Biochemist: The target is a DUF2147 domain-containing protein from Brumimicrobium: MMSFFTFSQSIEGVWETYDDDSGELKSEVKIYIKNGKLYGKIIELHNLDVPLKDALCYLCTDYRKDKHVIGMEIITGLKKSGNDWKADDALLDPNNGKLYDATFWLINDDKLAVRGYVGWFFRTQYWVRK

The starting nanobody, numbered sequentially along its chain, is: QVQLVESGGGLVQPGGSLRLSCAASGFTSRIVLIAWFRQAPGKEREGVSWLETRDGITTYVDSVKDRFTISRHNANNTVYLQMNMLKPEDTAIYYCAAARPPGSGPSWGLVIYWGQGTQVTVSS

Predicted starting complex, target first:
């Protein structure tokens, strides 16, 4: 029996994130579309420096303050624009509690580019489909 | 920590070329983004070109596409901006900038370093 491999073109799924310096797996993020907008929640944490019970967003300034990072929405309401997904203040960094403007785009079925902005500057991470 | 020194500015006629250099020194291994900015008289400083250090990916504002090229020479920690087909509108102080993460681990925050700037004047 021959199997067809169907590559997903959807940005939805579970994505692994890595530390840019050490290369260690840091988290798993579930990305999903709701009402035509892109969202994402942290569903797993790896290689923590603190006990899991202490993985809270202490520095958040909104409804996420002091909430557990597992289950936390960190990608909020990006809108599709051509091949990209974008929104202002739509990417939360739980480590510093700050929101960033963001652009997401697929490099391929298994590689996602995630760009956060600080004014005219930016940093691009590449997340890998689990 | 990180020092950036620009050079190569000057006076040039329209249609001419200049190559700006940005020599980086100090603690440069964690720089993730190097960029050129410019500030014309009476205007806000604006980004011109960016180079992501990991993959060498370059980005340009539309007004300079196909005329300016950002590049890096790793052996001497120098970033260049080759500026061709210069126009009077390109007259500005040009600044080199570099960005690094504030600490170890995943973060979207950036620490920004600026050079002192080099004047480019395009006039007949």
């Amino acid at each position: 029996m021959m199997s067809f491999f169907t590559f997903s073109q959807s940005i939805e799924g579970v994505w692994e994130t890595y530390d840019d310096d050490s290369g260690e797996l840091k988290s798993e993020v579930k990305i999903y579309i709701k009402n035509g907008k892109l969202y994402g929640k942290i569903i797993e944490l790896h290689n923590l420096d603190v006990p899991l019970k202490d993985a809270l967003c202490y520095l958040c300034t909104d409804y996420r303050k002091d909430k557990h990072v597992i289950g936390m929405e960190i990608i909020t309401g990006l809108k599709k624009s051509g091949n990209d997904w974008k929104a202002d203040d739509a990417l939360l960094d739980p480590n510093n509690g700050k929101l960033y403007d963001a652009t997401f785009w697929l490099i391929n079925d298994d590689k996602l580019a995630v760009r956060g902005y600080v004014g005219w500057f930016f940093r691009t991470q590449y997340w890998v489909r689990k | 920590q990180v020092q950036l020194v620009e050079s190569g500015g000057g006076l040039v006629q329209p249609g001419g070329s200049l190559r700006l250099s940005c020599a980086a020194s100090g603690f440069t291994s964690r720089i993730v983004l190097i960029a050129w900015f410019r500030q014309a008289p009476g205007k806000e400083r604006e980004g011109v070109s960016w180079l992501e250090t990991r993959d060498g990916i370059t980005t340009y504002v539309d007004s300079v596409k196909d005329r300016f090229t950002i590049s890096r020479h790793n052996a001497n920690n120098t970033v260049y901006l080759q500026m061709n087909m210069l126009k009077p509108e390109d007259t500005a102080i040009y600044y080199c900038a570099a960005a690094r993460p504030p600490g170890s681990g995943p973060s979207w925050g950036l620490v920004i370093y600026w050079g002192q700037g080099t004047q480019v004047t395009v006039s007949s």

Structural biologist: All the structures and changes in binding here are predictions, not measurements.

Biochemist: What does A99S+G105R+P106T do in the binder's CDR3?

Structural biologist: Ala99 grazes target Phe121, Gly105 hydrogen-bonds to target Asp19, and Pro106 contacts target Asp19, Lys26 and Asn95. Predicted binding is improved, making this the best design so far. Ser99 has no steady contact, Arg105 makes backbone hydrogen bonds with target Lys26 and Asn95, and Thr106 meets target Asn96 and hydrogen-bonds to Arg123. Binder Arg30 gains a salt bridge to target Asp20. These polar links may help, but no single replacement can take the credit.

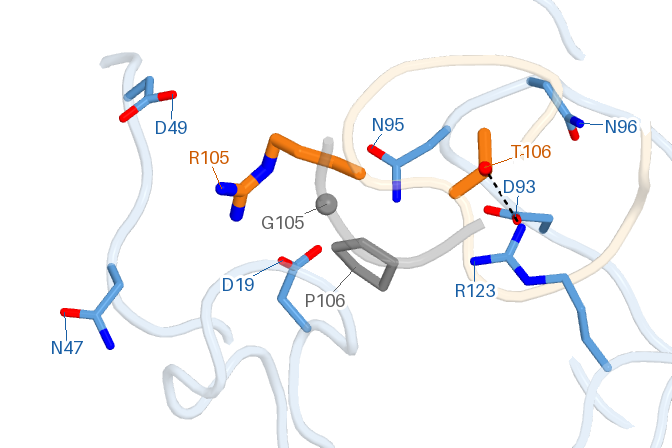
P106T and G105R near target Asp19, Asn95 and Arg123, with old side chains gray, new ones orange and target residues blue. Dashes in these pictures mark polar contacts in a single prediction; some don't hold up in repeat predictions, and the text doesn't count them.

Biochemist: With those carried forward, what about T106W?

Structural biologist: Thr106 contacts target Asn96 and Arg123. The replacement is predicted to weaken binding greatly. Tryptophan lies instead against target Lys26, Leu45, Val69, Pro94 and Asn95, which apparently cannot make up for losing the hydrogen bonds to Arg123.

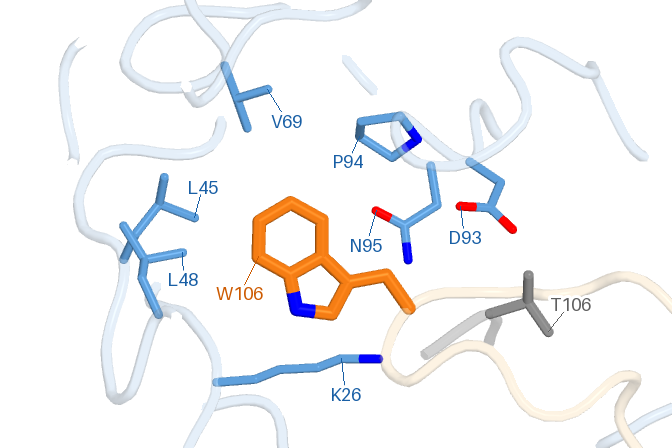
T106W with target Lys26, Leu45, Val69 and Pro94.

Biochemist: And a smaller ring, T106F?

Structural biologist: This removes the same threonine beside target Asn96 and Arg123, and is strongly disfavored by the calculation. Phenylalanine rests only on target Lys26. The position probably suits a compact hydrogen-bonding residue.

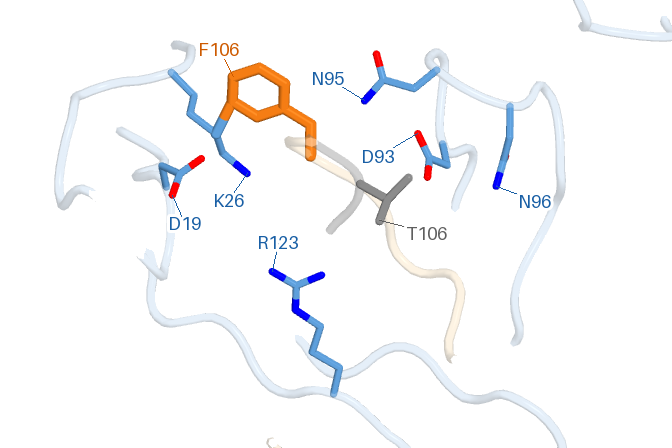
T106F with target Lys26, Asn96 and Arg123.

Biochemist: How does R54G+T106S+L110P fare?

Structural biologist: Arg54 in CDR2 touches target Asp20, Thr106 bonds to target Arg123, and Leu110 in CDR3 covers target Phe121, Phe122 and Arg123. The candidate is expected to be a much weaker binder. No reliable pose emerges, so the cause is unresolved and serine cannot be judged separately.

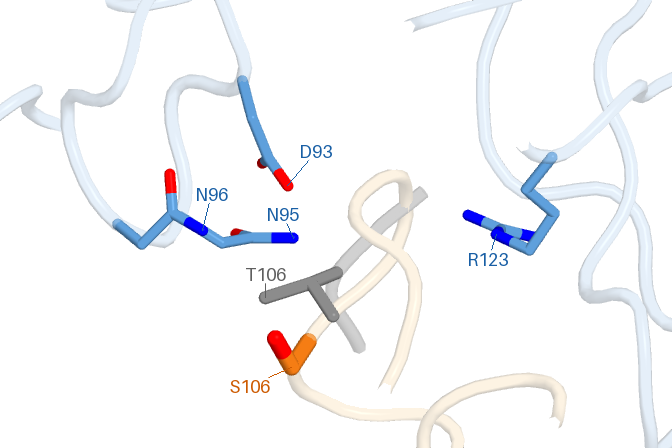
T106S with target Asn95, Asn96 and Arg123.

Biochemist: What happens with D55V+P101Q+G109W?

Structural biologist: Asp55 in CDR2 brushes target Tyr126, while in CDR3 Pro101 leans on target Arg123 and Gly109 bonds to it through the backbone. Predicted binding is sharply reduced. The placement of the binder is uncertain. Replacing both a proline and a glycine could reshape the loop, but that is conjecture.

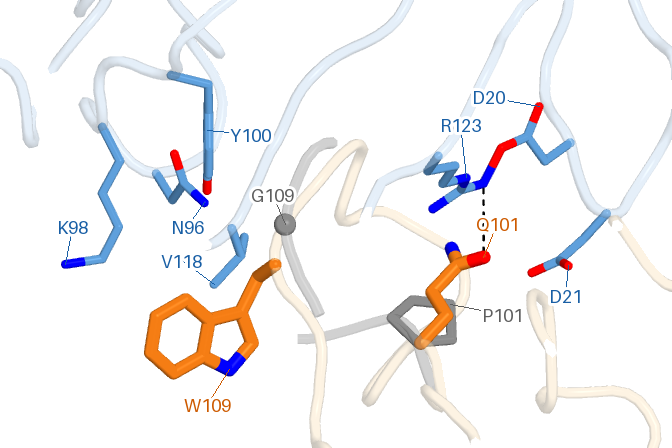
G109W and P101Q with target Tyr100, Val118 and Arg123.

Biochemist: What about S107R, also in CDR3?

Structural biologist: Ser107 hydrogen-bonds to target Lys26 and makes backbone bonds with Asp93, Arg123 and Gln125. The candidate is inferior by the score. Arginine keeps those backbone bonds and reaches target Thr17 and Ser27, but loses the bond to Lys26 and brings a positive charge near it. The lost bond and the repulsion probably both cost something.

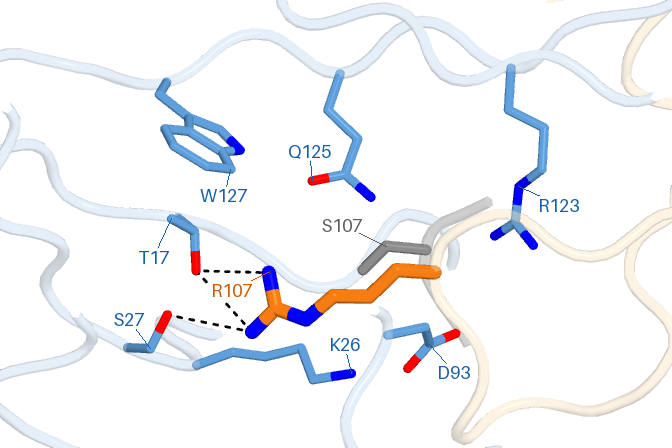
S107R with target Thr17, Lys26 and Ser27.

Biochemist: And R30W+L33I+W50Y?

Structural biologist: In CDR1, Arg30 forms salt bridges with target Asp20 and Asp21, and Leu33 sits on target Phe121 and Phe122. Trp50 in CDR2 contacts target Trp120 and Phe122. The calculation strongly disfavors the combination. Ile33 keeps its partners, but Trp30 merely touches Asp21, and Tyr50 loses both packing and a hydrogen bond with Trp120. Either the charged or the aromatic loss could be responsible.

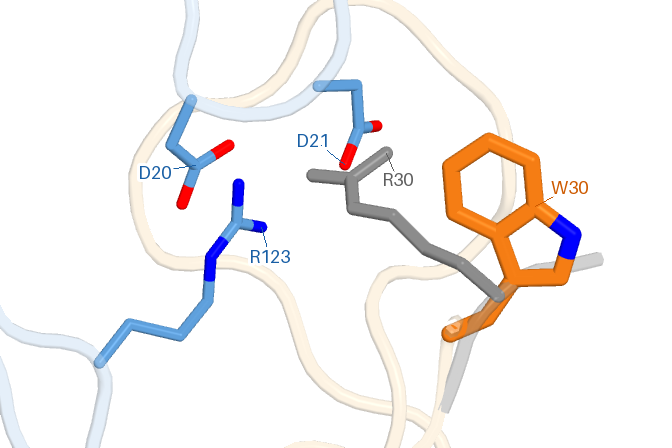
R30W with target Asp20, Asp21 and Arg123.

Biochemist: What does R105Y do?

Structural biologist: Arg105 makes backbone hydrogen bonds with target Lys26 and Asn95. A large drop in binding is predicted. Tyrosine retains only the Asn95 bond, and binder Arg30 loses target Asp20. A flexible, positive side chain may suit this aspartate-rich neighborhood better than a neutral ring.

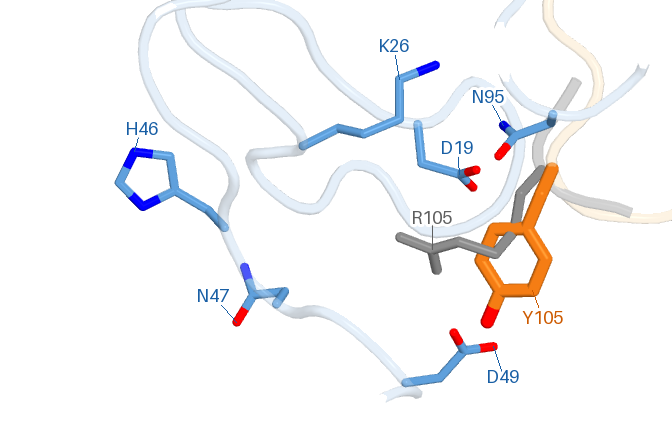
R105Y with target Lys26, Asp49 and Asn95.

Biochemist: What about W108F in CDR3?

Structural biologist: Trp108 nestles among target Leu91, Asp93, Tyr100, Val114, Gly116, Arg123, Gln125 and Trp127. The replacement is predicted to strengthen binding, giving a new best design so far. Phenylalanine gives up packing on Gly116, Arg123 and Trp127 but keeps the rest, along with the backbone bonds to Asp93 and Arg123. Binder Arg105 also gains a salt bridge to target Asp49. Perhaps the smaller ring lets the loop settle more comfortably.

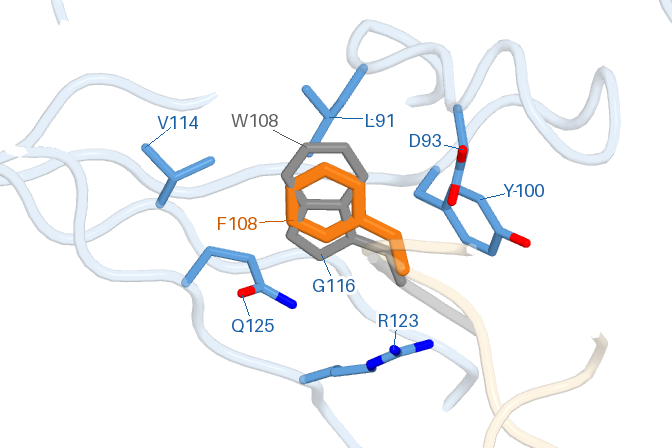
W108F with target Leu91, Tyr100, Val114 and Gln125.

Biochemist: Building on that design, how does F108P fare?

Structural biologist: Phe108 fills the site around target Leu91, Tyr100 and Val114. Proline is far inferior by the score, and yields no dependable pose. It lacks both an aromatic ring and a backbone NH, so it probably sacrifices packing and hydrogen bonding together.

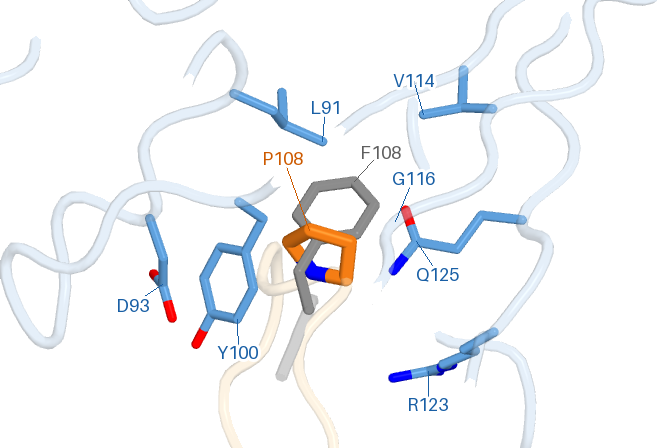
F108P with target Leu91, Asp93, Tyr100 and Val114.

Biochemist: What does E52N do in CDR2?

Structural biologist: Glu52 forms a salt bridge with target Arg115, hydrogen-bonds to Thr124 and rests on Phe122. The candidate is expected to bind much more weakly. Asparagine holds no steady contact, probably because it is shorter and uncharged.

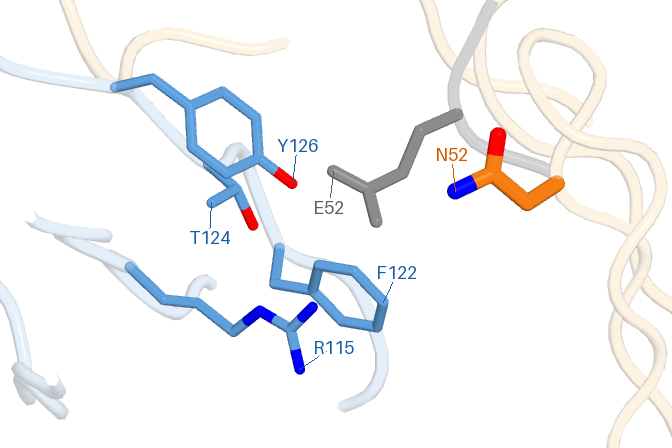
E52N with target Arg115, Phe122 and Thr124.

Biochemist: And D55E?

Structural biologist: Asp55 only skims target Tyr126. Predicted binding is essentially unchanged, so the replacement is not kept. The longer glutamate packs against Tyr126, and binder Arg30 and Arg54 gain bonds to the target backbone around Asp20. Extra contacts do not necessarily bring an advantage.

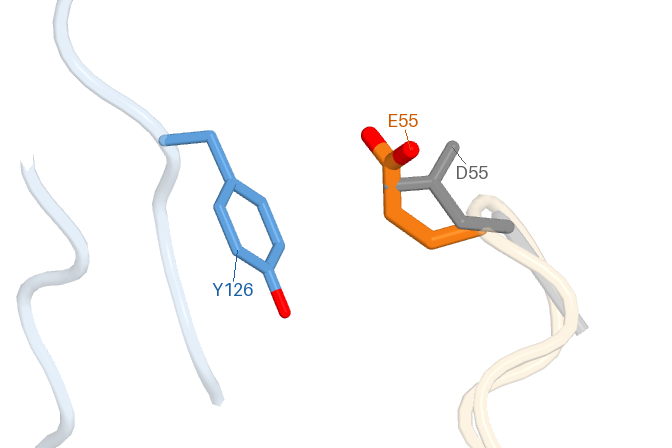
D55E with target Tyr126.

Biochemist: What about S107L?

Structural biologist: Ser107 has its hydrogen bond to target Lys26 and backbone bonds with Asp93, Arg123 and Gln125. Leucine is predicted to weaken binding substantially. The backbone bonds survive, but a hydrophobic group now presses on the charged Lys26 and Asp93. Like arginine, it loses the Lys26 bond, suggesting that the small hydroxyl matters.

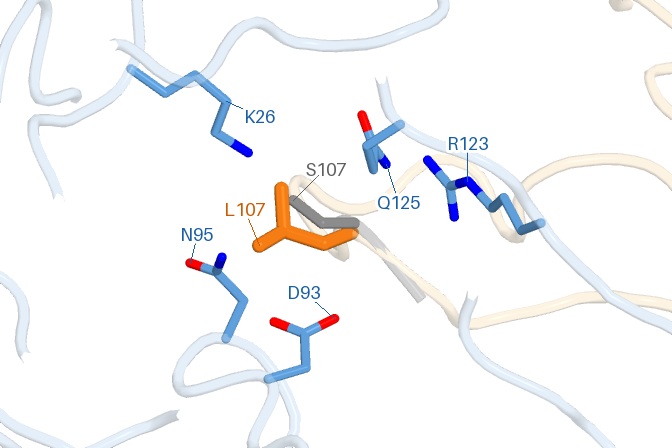
S107L with target Lys26, Asp93 and Gln125.

Biochemist: How does V32Q+T59W+R105Y compare?

Structural biologist: Val32 in CDR1 and Thr59 in CDR2 lightly touch target Arg123 and Phe122, respectively. Arg105 bonds to target Lys26, Asn47 and Asn95 and pairs with Asp49. Predicted binding falls steeply. Gln32 packs on Arg123, Trp59 on target Trp120, and Tyr105 on Lys26 and Asn95, but the Asp49 salt bridge is gone. That fits the result for R105Y alone, though the other replacements may contribute.

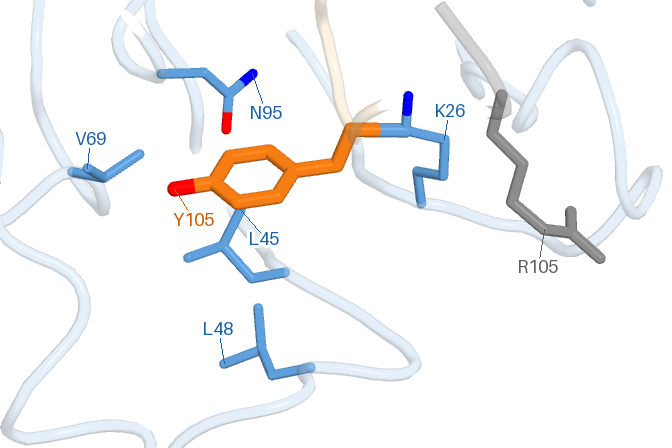
R105Y with target Lys26, Leu45 and Asn95, showing the old binder laid onto the new pose.

Biochemist: And R105Y+G109L+L110V?

Structural biologist: Arg105 has those same polar partners, Gly109 bonds to target Arg123, and Leu110 lies over target Phe121, Phe122 and Arg123. This candidate is heavily disfavored by the calculation. Without a trustworthy pose its contacts cannot be read, and the effects of the replacements cannot be separated.

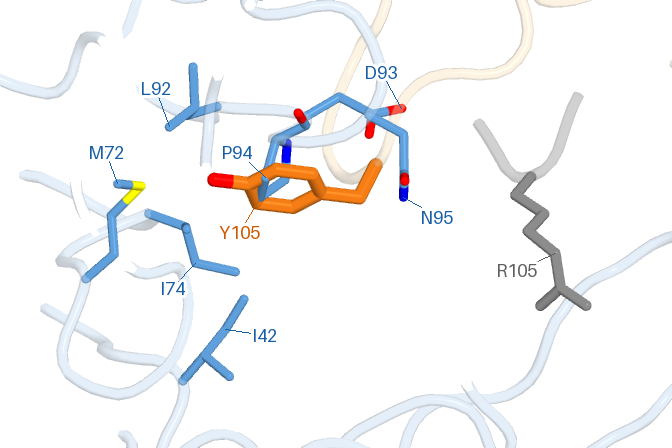
R105Y with target Asp93, Pro94 and Asn95, showing the variant laid onto the earlier design's pose.

Biochemist: What does T106K do?

Structural biologist: Thr106 sits against target Asn96 and hydrogen-bonds to Arg123. Lysine is expected to give a far weaker binder. It makes only glancing contacts, even with target Asp19, Asp49 and Asp93. As with the aromatic replacements, losing threonine's bonds to Arg123 is a plausible cause.

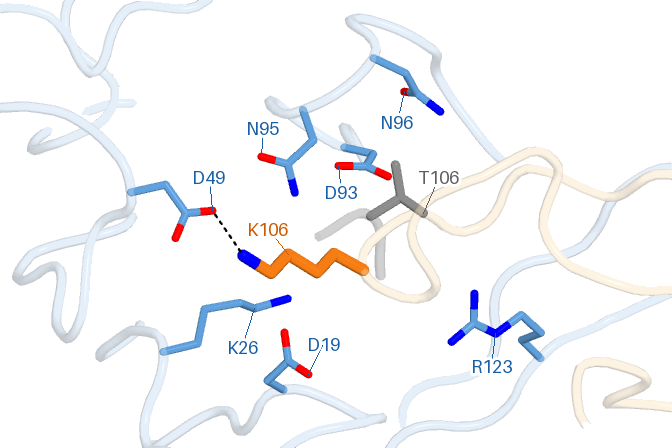
T106K with target Asp19, Asp49, Asp93 and Arg123.

Biochemist: What about G109S?

Structural biologist: Gly109 makes a backbone bond with target Arg123. The candidate is markedly inferior by the score. Serine keeps that bond and adds others to target Asn96 and Tyr100, so its own contacts do not explain the result. The loop may need glycine's conformational freedom.

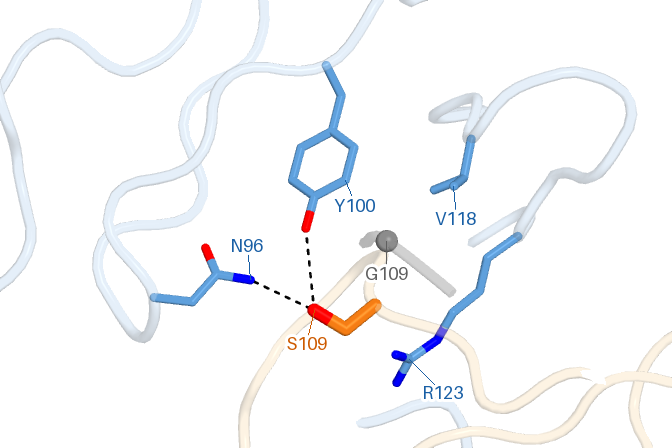
G109S with target Asn96, Tyr100 and Arg123.

Biochemist: And E52L?

Structural biologist: Glu52 engages target Arg115, Thr124 and Phe122. Predicted binding is greatly reduced. Leucine preserves the Phe122 packing but neither polar interaction. Taken with the asparagine result, this points to a need for glutamate's carboxylate.

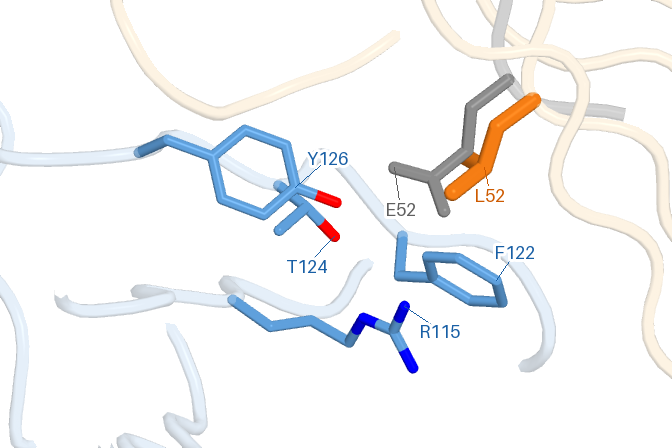
E52L with target Arg115, Phe122 and Thr124.

Biochemist: Which design comes out best overall?

Structural biologist: The one carrying A99S+G105R+P106T+W108F. It has a confidently modelled interface and is predicted to bind much more strongly than the starting nanobody.

Its sequence is: QVQLVESGGGLVQPGGSLRLSCAASGFTSRIVLIAWFRQAPGKEREGVSWLETRDGITTYVDSVKDRFTISRHNANNTVYLQMNMLKPEDTAIYYCAASRPPGSRTSFGLVIYWGQGTQVTVSS

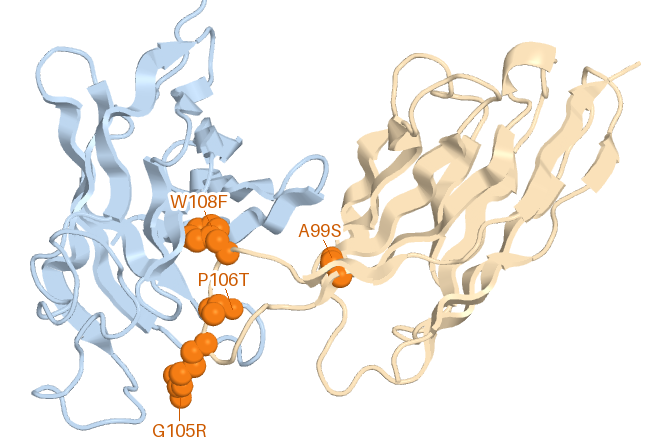
The final complex, with the target pale blue, the binder pale orange and side chains that differ from the start as orange spheres.

Biochemist: What does this target want from a binder?

Structural biologist: The predictions favor a CDR3 that combines backbone hydrogen bonds with closely fitted side chains. They prefer binder Arg105 near target Asp49, compact hydroxyl-bearing Thr106 and Ser107 for target Arg123 and Lys26, Phe108 against target Leu91, Tyr100 and Val114, and glycine at binder position 109. In CDR2, they favor acidic Glu52 facing target Arg115 and Thr124, while position 55 accepts aspartate or glutamate.

The modelled interface also pairs binder Arg30 with target Asp20 and Asp21, and covers target Trp120, Phe121 and Phe122 with hydrophobic binder residues, including Leu33, Phe37, Trp50 and Leu110. None of these is changed alone, so their individual importance is less certain.

The predictions argue against bulky residues at binder positions 106 and 107, tyrosine at 105, proline at 108, even a small side chain at 109, and loss of the charge at 52.